# Nanobody variants against a bacterial AMP-binding enzyme C-terminal domain

Target, AMP-binding enzyme C-terminal domain-containing protein (Bacteria): MIIRGGENLFPTEIENVLLEHPSVAEVAVVGLPDDKWGEIVACFARSEPGKSVDREVLHAYCREHLSPQKTPQVWCQVDTFPLTGSGKIQKFALRDGYLAGKYPKL

Starting nanobody, numbered sequentially from its first residue: QVQLQESGGGLVQAGGSLRLSCAASGSISSIYRTTWYRQAPGKQREWVATMYSIGIIFYASSVEGRFTLSRDNAKNTVYLQMNSLKPEDTAVYYCNLEIEDDSYWGQGTQVTVSS

In silico complex, binder last:
Amino acid sequence: MIIRGGENLFPTEIENVLLEHPSVAEVAVVGLPDDKWGEIVACFARSEPGKSVDREVLHAYCREHLSPQKTPQVWCQVDTFPLTGSGKIQKFALRDGYLAGKYPKL
Amino acid sequence: QVQLQESGGGLVQAGGSLRLSCAASGSISSIYRTTWYRQAPGKQREWVATMYSIGIIFYASSVEGRFTLSRDNAKNTVYLQMNSLKPEDTAVYYCNLEIEDDSYWGQGTQVTVSS
Repeated sequence: MIIRGGENLFPTEIENVLLEHPSVAEVAVVGLPDDKWGEIVACFARSEPGKSVDREVLHAYCREHLSPQKTPQVWCQVDTFPLTGSGKIQKFALRDGYLAGKYPKL
Repeated sequence: QVQLQESGGGLVQAGGSLRLSCAASGSISSIYRTTWYRQAPGKQREWVATMYSIGIIFYASSVEGRFTLSRDNAKNTVYLQMNSLKPEDTAVYYCNLEIEDDSYWGQGTQVTVSS
């Protein structure tokens, strides 16, 4: 759950929309700290082989299917997601890596 | 496993003050987010305030200027200082922590503000 300006947002809703896009192989939606909103919506994406993810394309895609506050404000490329022993994406590790400058922005 | 204990609730006259505590125990890693909610009888749970690990704090408009969040990292405790209390602040107050990718809730503490 992401809390943006006091509003609860749910990453699964946003992830399901993005996974329907043919260029997206894998995605994680994460809350990032923000001095204006408390948290903002961020998308970490891996492209399908032979395709690329484009920030403007994916942003427009979200704006067609989601309300504005649910549309990611931050877009990052990830080749290898941090996983638990059970294979779940560690979203806190994505956040910590982002704050440390680990992930290229789209 | 993490356990939360809220405390500091009670009966207070309008205009008075209370300080709520939310103490975390167990295997505590970095606390990313602390949120206080409240629920009055017959009403839905209401968001009160959120503190993020980077120190940014947001308040509901109904409590802004009267309530203050703070934390003591050495004690794994978050405080909600409630000043200028009003009868409409009467509720059970709940603490919620996000630690890594897990969410934890306390049992709640009753705050009653008499006129």

No measured affinities support anything below: the structures and the binding outcomes alike are computed predictions.

## Variant 1: F58V

LOG variant=F58V outcome: binder likely much looser than the baseline, as predicted. The baseline here is the starting nanobody, and it stays in place.

F58 sits in the binder's CDR2 and lies against K36, W37 and G38, a loop of the target. With V58 the model no longer settles on a trustworthy placement, so there are no new contacts to read. Valine is smaller than phenylalanine and has no ring, which probably leaves this loop poorly covered.

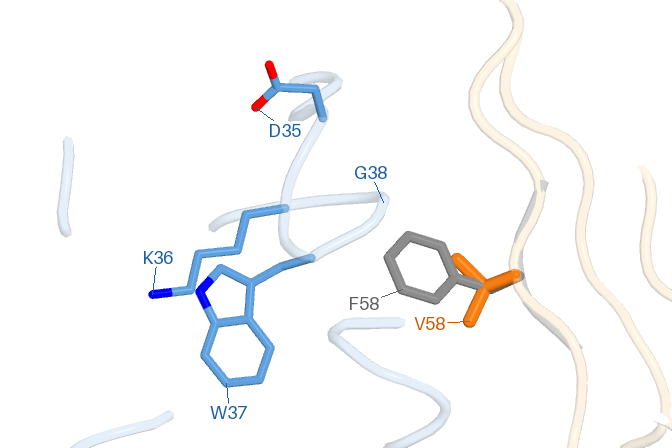
Close-up of F58V laid onto the earlier design's pose, with the old side chain gray, the new one orange and target residues D35, K36, W37 and G38 blue. Only one of the repeated predictions is pictured each time, with dashes for its possible hydrogen bonds; the text follows the consensus of the predictions, so the two can differ.

## Variant 2: R33P

Scored R33P. Verdict: a large predicted loss. The baseline is unchanged.

R33, in CDR1, does several jobs at once. It hydrogen-bonds to the backbone of target M1, packs against I3 and forms a salt bridge with E39. Proline has no charge to offer E39, a likely reason for the drop. The variant's own binding pose is too uncertain to show what P33 does instead.

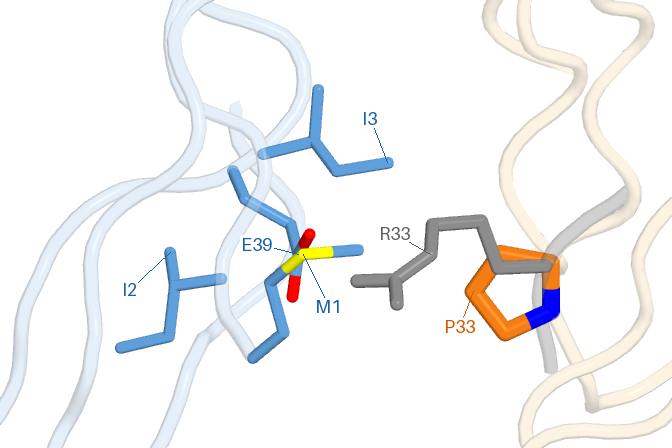
Close-up of R33P laid onto the earlier design's pose, with target residues M1, I2, I3 and E39.

## Variant 3: Y32D and D101M

I'd call Y32D with D101M a clear loser for binding the target, on the predictions. Neither mutation is kept.

Y32, in CDR1, packs on target residues P33, E39 and R95 and hydrogen-bonds to E39. D101, in CDR3, packs on K91 and F92 in a target helix and hydrogen-bonds to their backbone. The model offers no dependable pose for the pair. D32 would bring a negative charge towards the acidic E39, which may hurt, but the two mutations came together and the loss can't be assigned to either.

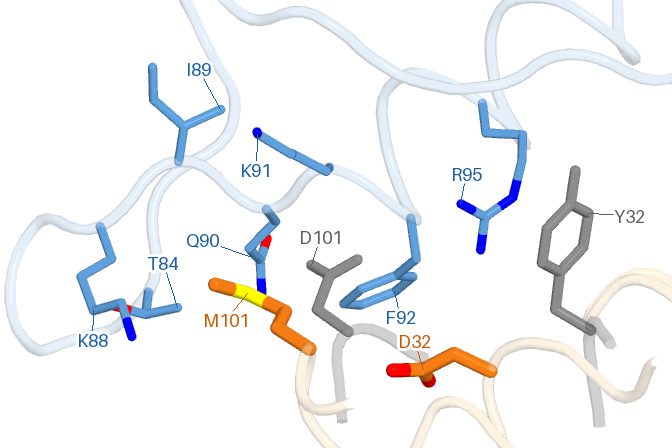
Close-up of D101M and Y32D, with target residues T84, K88, I89, Q90, K91, F92 and R95.

## Variant 4: E100I

E100I likely makes the binder, relative to the baseline, a much looser binder, by prediction. E100 stays.

E100 is the CDR3 neighbor of D101, and its one listed contact is packing against the target's F92. Isoleucine is greasy and might have been expected to suit an aromatic partner, yet the model can't place this variant with confidence. The contacts don't explain the size of the loss.

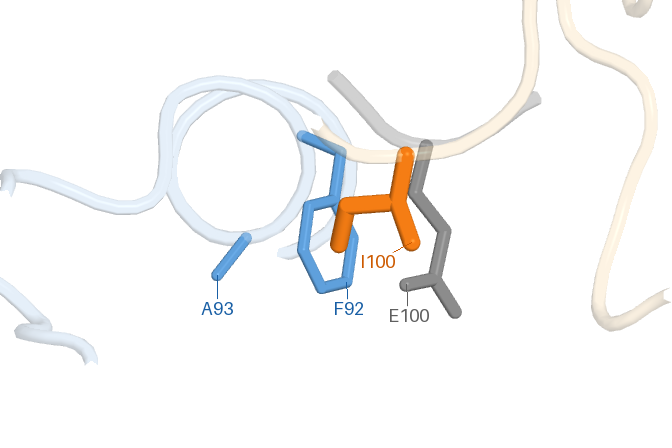
Close-up of E100I laid onto the earlier design's pose, with target residues F92 and A93.

## Variant 5: R33L and D101G

Binding verdict, R33L with D101G in the binder: worsened, according to the model. The baseline holds.

Here the predicted pose itself changes. L33 now rests on the target's R95, and the bonds R33 made to M1 and E39 are gone, as is its packing on I3. G101 has no lasting contact with the target, whereas D101 held K91 and F92. Glycine has no side chain to do that work, a plausible part of the loss, though the pairing hides how much each mutation costs.

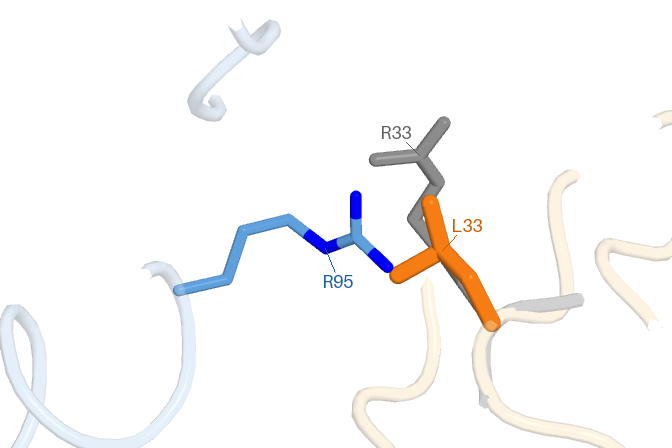
Close-up of R33L, with the old binder laid onto the new pose and target residue R95.

## Variant 6: Y52K

With Y52K, the binder may well bind the target far less avidly, the computation suggests. Y52 is retained.

Y52 is a CDR2 residue near the middle of the contact area. It hydrogen-bonds to the backbone of target I3 and packs on G38 and E39. Lysine could in principle attract E39, but it lacks the aromatic ring, and that loss probably matters more. No reliable pose emerges, so any new contact remains unknown.

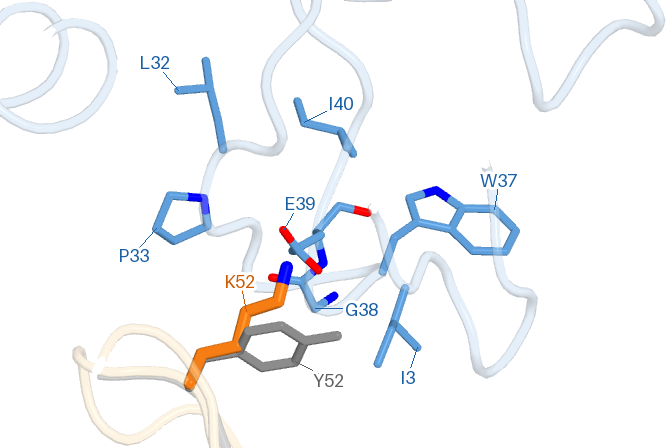
Close-up of Y52K laid onto the earlier design's pose, with target residues I3, L32, P33, W37, G38, E39 and I40.

## Variant 7: R33K

LOG variant=R33K outcome: binder predicted to be much looser than the baseline. The starting nanobody remains the baseline.

Lysine keeps the positive charge that R33 uses against the target's E39, so this is a conservative mutation on paper. Even so, the model finds no placement it can stand behind. Charge alone doesn't account for the result, and the contacts offer no further clue.

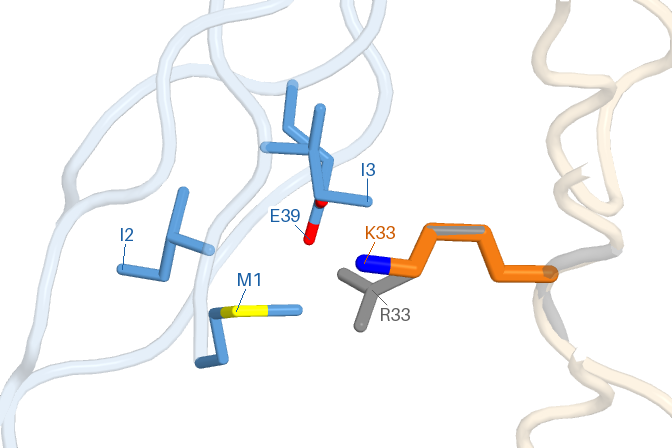
Close-up of R33K laid onto the earlier design's pose, with target residues M1, I2, I3 and E39.

## Variant 8: D101S

Scored D101S. Verdict: a plain loss, as predicted. D101 stays in the baseline.

This tests D101 on its own. The aspartate packs on target K91 and F92 and hydrogen-bonds to their backbone; S101 keeps no stable contact with the target, and the nanobody takes up a different pose. Serine is polar but smaller and uncharged, so it is probably a poor stand-in at this helix.

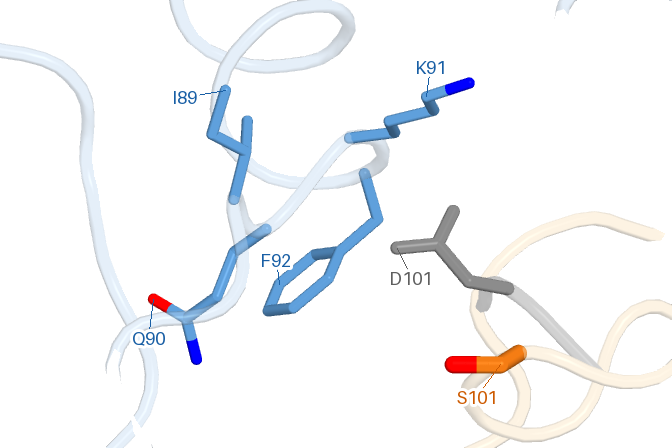
Close-up of D101S, with target residues I89, Q90, K91 and F92.

## Variant 9: I56K

I'd call I56K a winner for binding the target, on the model's evidence. K56 is carried forward into the new baseline.

I56, in CDR2, packs its greasy side chain against D35, an acidic residue in a target loop. K56 makes only light contact there, but its positive charge should suit D35 better, which is the likeliest reason for the gain. Elsewhere, Y52 picks up a hydrogen bond to E39 while I54 loses its packing on P33.

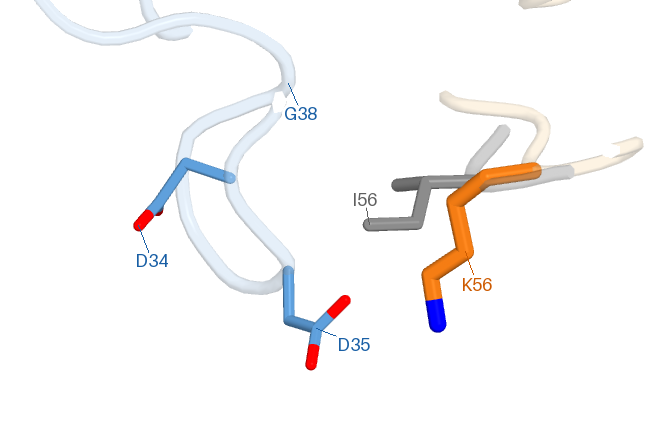
Close-up of I56K, with target residues D34, D35 and G38.

## Variant 10: F58L

F58L likely makes the binder, relative to the baseline, a tighter binder, again by prediction. L58 joins K56 in the new baseline.

In the K56 background, F58 packs on target D35 and G38. L58 touches G5, K36, W37 and G38 only lightly. Around it, I54 regains P33, and K56 now packs on D35 and hydrogen-bonds to its backbone, while Y52 gives up its bond to E39. Leucine's smaller bulk may let K56 sit better against D35. F58V was predicted to fail, but in a different background, so the two results don't compare leucine and valine directly.

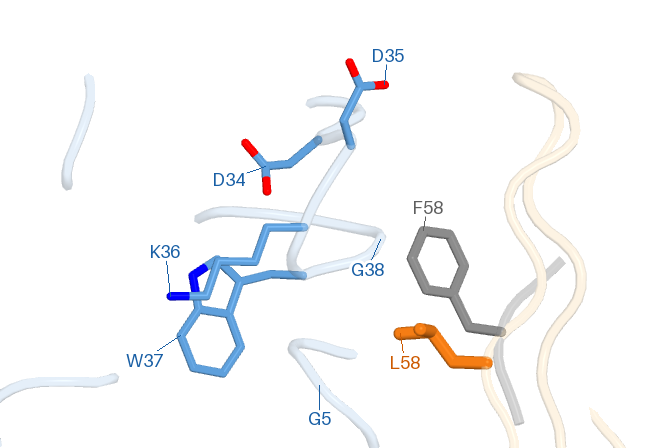
Close-up of F58L, with target residues G5, D34, D35, K36, W37 and G38.

## Variant 11: Y52Q

Binding verdict, Y52Q in the binder: much worsened, in the model's estimate. Y52 stays.

Y52 still hydrogen-bonds to the backbone of target I3 and packs on G38 and E39. Glutamine can hydrogen-bond too, but it has no aromatic ring, the same shortfall as lysine in Y52K. Again the predicted pose is too unsure to yield contacts.

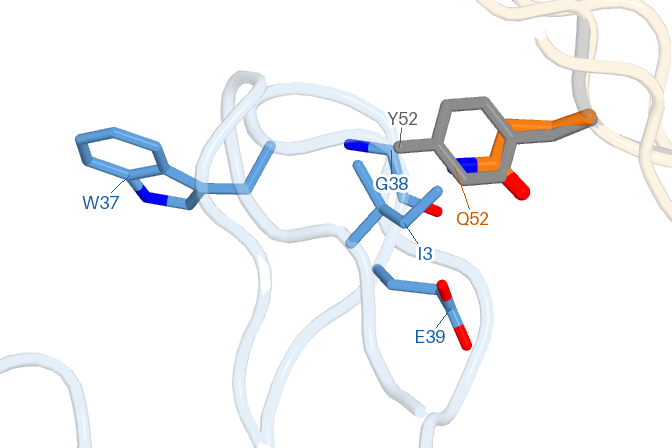
Close-up of Y52Q laid onto the earlier design's pose, with target residues I3, W37, G38 and E39.

## Variant 12: E100L and D101W

With E100L and D101W, the binder may well bind the target far less avidly, by prediction. The baseline keeps both acidic residues.

The pair swaps CDR3's two acids for greasy side chains. E100 had packed on the target's F92, and D101 had held K91 and F92 through packing and backbone hydrogen bonds. Tryptophan has no carboxylate to replace those bonds, which probably contributes. With no credible pose and two mutations at once, the shares stay unknown.

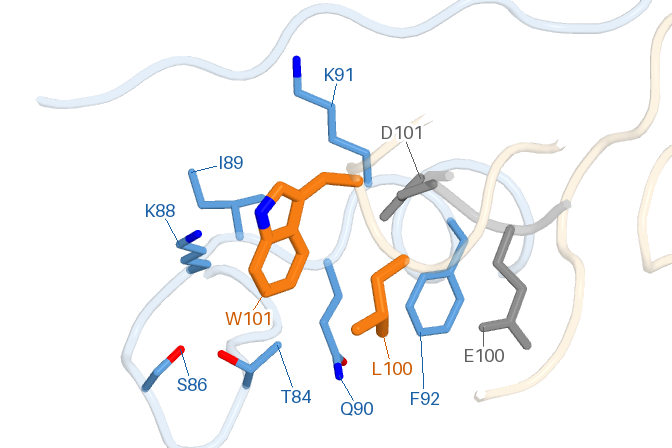
Close-up of D101W and E100L, with target residues T84, S86, K88, I89, Q90, K91 and F92.

## Variant 13: Y32W and I54W

LOG variant=Y32W+I54W outcome: binder likely tighter than the baseline, as modelled. W32 and W54 are both carried forward alongside K56 and L58.

Y32 had packed on target E39 and R95 and hydrogen-bonded to E39. W32 drops that bond but packs on P33 as well as E39 and R95. W54, in CDR2, stays on P33, where I54 was. Y52 regains its hydrogen bond to E39, and K56 loses its packing on D35. The larger aromatic surfaces probably help near P33, but this variant doesn't show which tryptophan matters more.

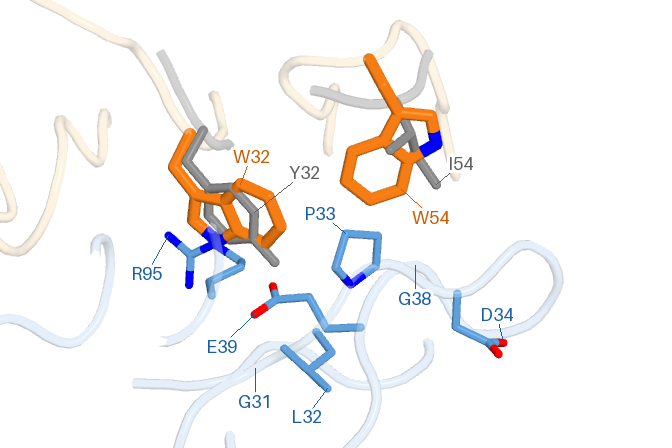
Close-up of Y32W and I54W, with target residues G31, L32, P33, D34, G38, E39 and R95.

## Variant 14: Y52L

Scored Y52L. Verdict: a large predicted loss. Y52 remains in the baseline.

This time the contacts are readable. L52 still packs on target G38 and E39, but both of Y52's hydrogen bonds, to the backbone of I3 and to E39, are gone. W32 gains a bond to E39, and L58 loses W37. Leucine can't hydrogen-bond through its side chain, so packing alone is probably not enough here.

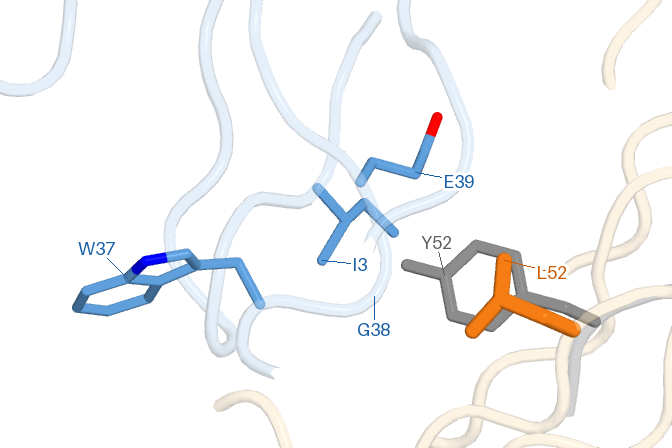
Close-up of Y52L, with target residues I3, W37, G38 and E39.

## Variant 15: K56R

I'd call K56R neutral for binding the target, as far as the prediction goes. The baseline keeps K56.

K56 hydrogen-bonds to the backbone of target D35, and R56 does the same. Both side chains are long and positively charged, which likely explains why the swap changes so little beside this acidic residue.

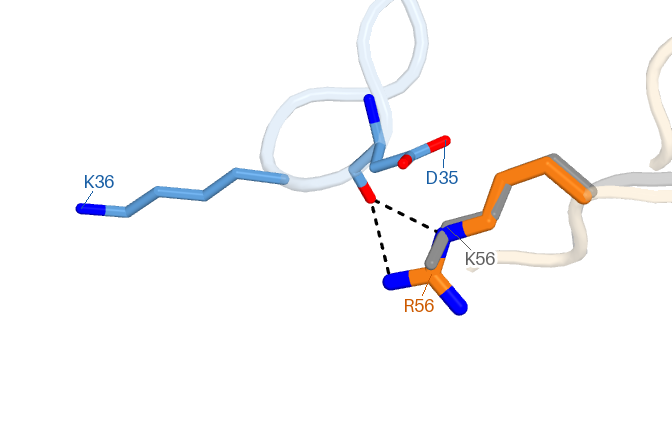
Close-up of K56R, with target residues D35 and K36.

## Variant 16: W32Y and R33A

W32Y with R33A likely makes the binder, relative to the baseline, a much looser binder, in the computed ranking. Both W32 and R33 stay.

Y32 regains a hydrogen bond to target E39 but loses P33. A33 makes no steady contact, so the links to M1, I3 and E39 disappear. Y37 now packs on N8 and E98 on M1, while T35 loses I3, Y52 its bond to E39 and L58 its packing on W37. Alanine's small, uncharged side chain probably accounts for some of the damage; the pair alone can't say how much.

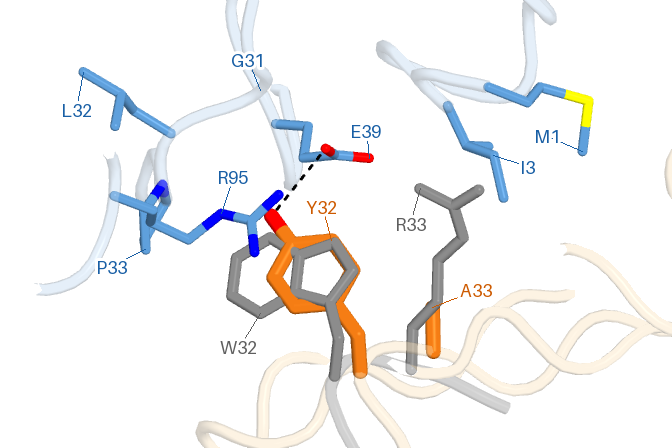
Close-up of W32Y and R33A, with target residues M1, I3, G31, L32, P33, E39 and R95.

## Variant 17: R33A

Binding verdict, R33A in the binder: worsened, by prediction. R33 is kept.

Alone, A33 again has no steady hold on the target. W32 gains a hydrogen bond to E39, Y37 packs on N8 and W54 on G38, but T35 loses I3, Y52 its bond to E39, and D101 its packing on F92. Losing the arginine's charge is a likely cause. The drop is smaller than for W32Y with R33A, which hints that W32 is also worth keeping.

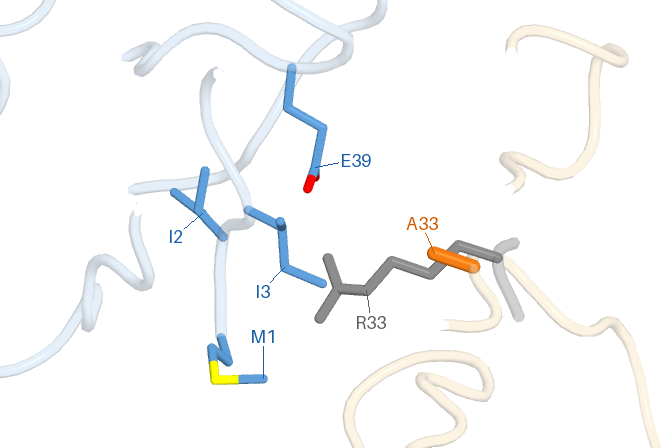
Close-up of R33A, with target residues M1, I2, I3 and E39.

## Variant 18: R33K

With R33K, the binder may well bind the target just as before, the model suggests. The baseline still carries R33.

In this background, K33 reproduces the arginine's work: a hydrogen bond to the backbone of target M1, packing on I3 and a salt bridge with E39. W32 gains a bond to E39 as Y52 loses one; W54 picks up G38, and L58 trades W37 for G5. The retained positive charge probably explains the tie. Why the same mutation fared so badly in the starting nanobody is not clear from the contacts.

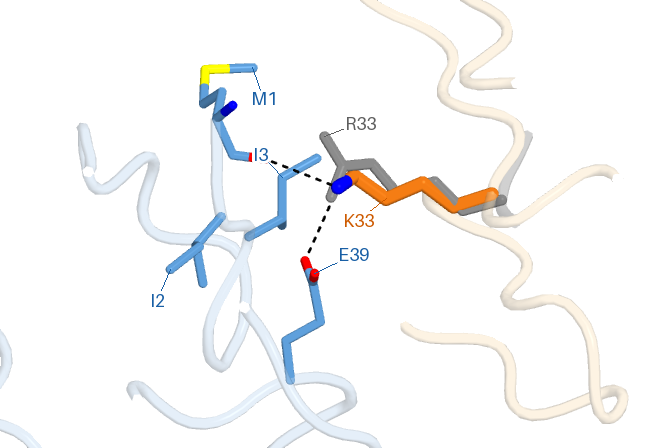
Close-up of R33K, with target residues M1, I2, I3 and E39.

## Variant 19: R33L

LOG variant=R33L outcome: binder likely looser than the baseline, by prediction. R33 stays.

L33 keeps the packing on target I3 but loses the bond to M1 and the salt bridge with E39. W32 gains a hydrogen bond to E39, and W54 and K56 both reach G38, while Y52 loses its bond to E39 and L58 its packing on W37. A greasy side chain satisfies I3 but can't answer the charge on E39, the probable weak point.

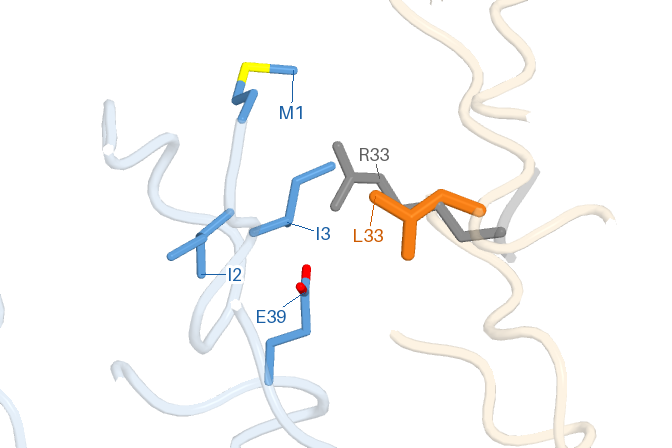
Close-up of R33L, with target residues M1, I2, I3 and E39.

## The design that stands

The overall best is the starting nanobody with Y32W, I54W, I56K and F58L, predicted to be a far better binder than the start.

Final nanobody: QVQLQESGGGLVQAGGSLRLSCAASGSISSIWRTTWYRQAPGKQREWVATMYSWGKILYASSVEGRFTLSRDNAKNTVYLQMNSLKPEDTAVYYCNLEIEDDSYWGQGTQVTVSS

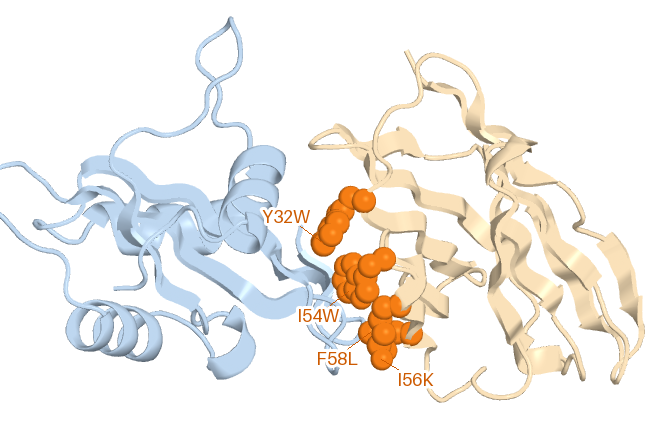
The whole final complex, with the target pale blue, the binder pale orange and the side chains that differ from the start shown as orange spheres.

## What this target wants from a binder

The predictions favor a positive charge at binder position 33, facing the target's E39 and reaching M1 and I3. Arginine is the safer choice: lysine matches it in the later background but not in the starting one. Alanine and leucine cost binding there, and proline fared badly in the starting nanobody.

Position 52 favors tyrosine, which combines an aromatic ring with hydrogen bonding at I3 and E39. Lysine, glutamine and leucine each lack part of that combination, and all are predicted to be much worse.

Beside D35, position 56 favors a long, positively charged side chain, lysine or arginine, over a greasy one. Position 58, near W37 and G38, favors leucine once K56 is present; valine did poorly in the original background.

Around P33, tryptophans at 32 and 54 are favored as a pair. Their separate shares are unresolved, though the later variants hint that W32 contributes.

In CDR3, D101 is best left as an acid that can hold the backbone of K91 and F92; serine alone is enough to weaken the predicted binding. E100, against F92, is also best kept, since isoleucine is predicted to cost a great deal for reasons the contacts don't reveal. The main things to avoid are losing the positive charge at 33, the tyrosine at 52 or the acid at 101.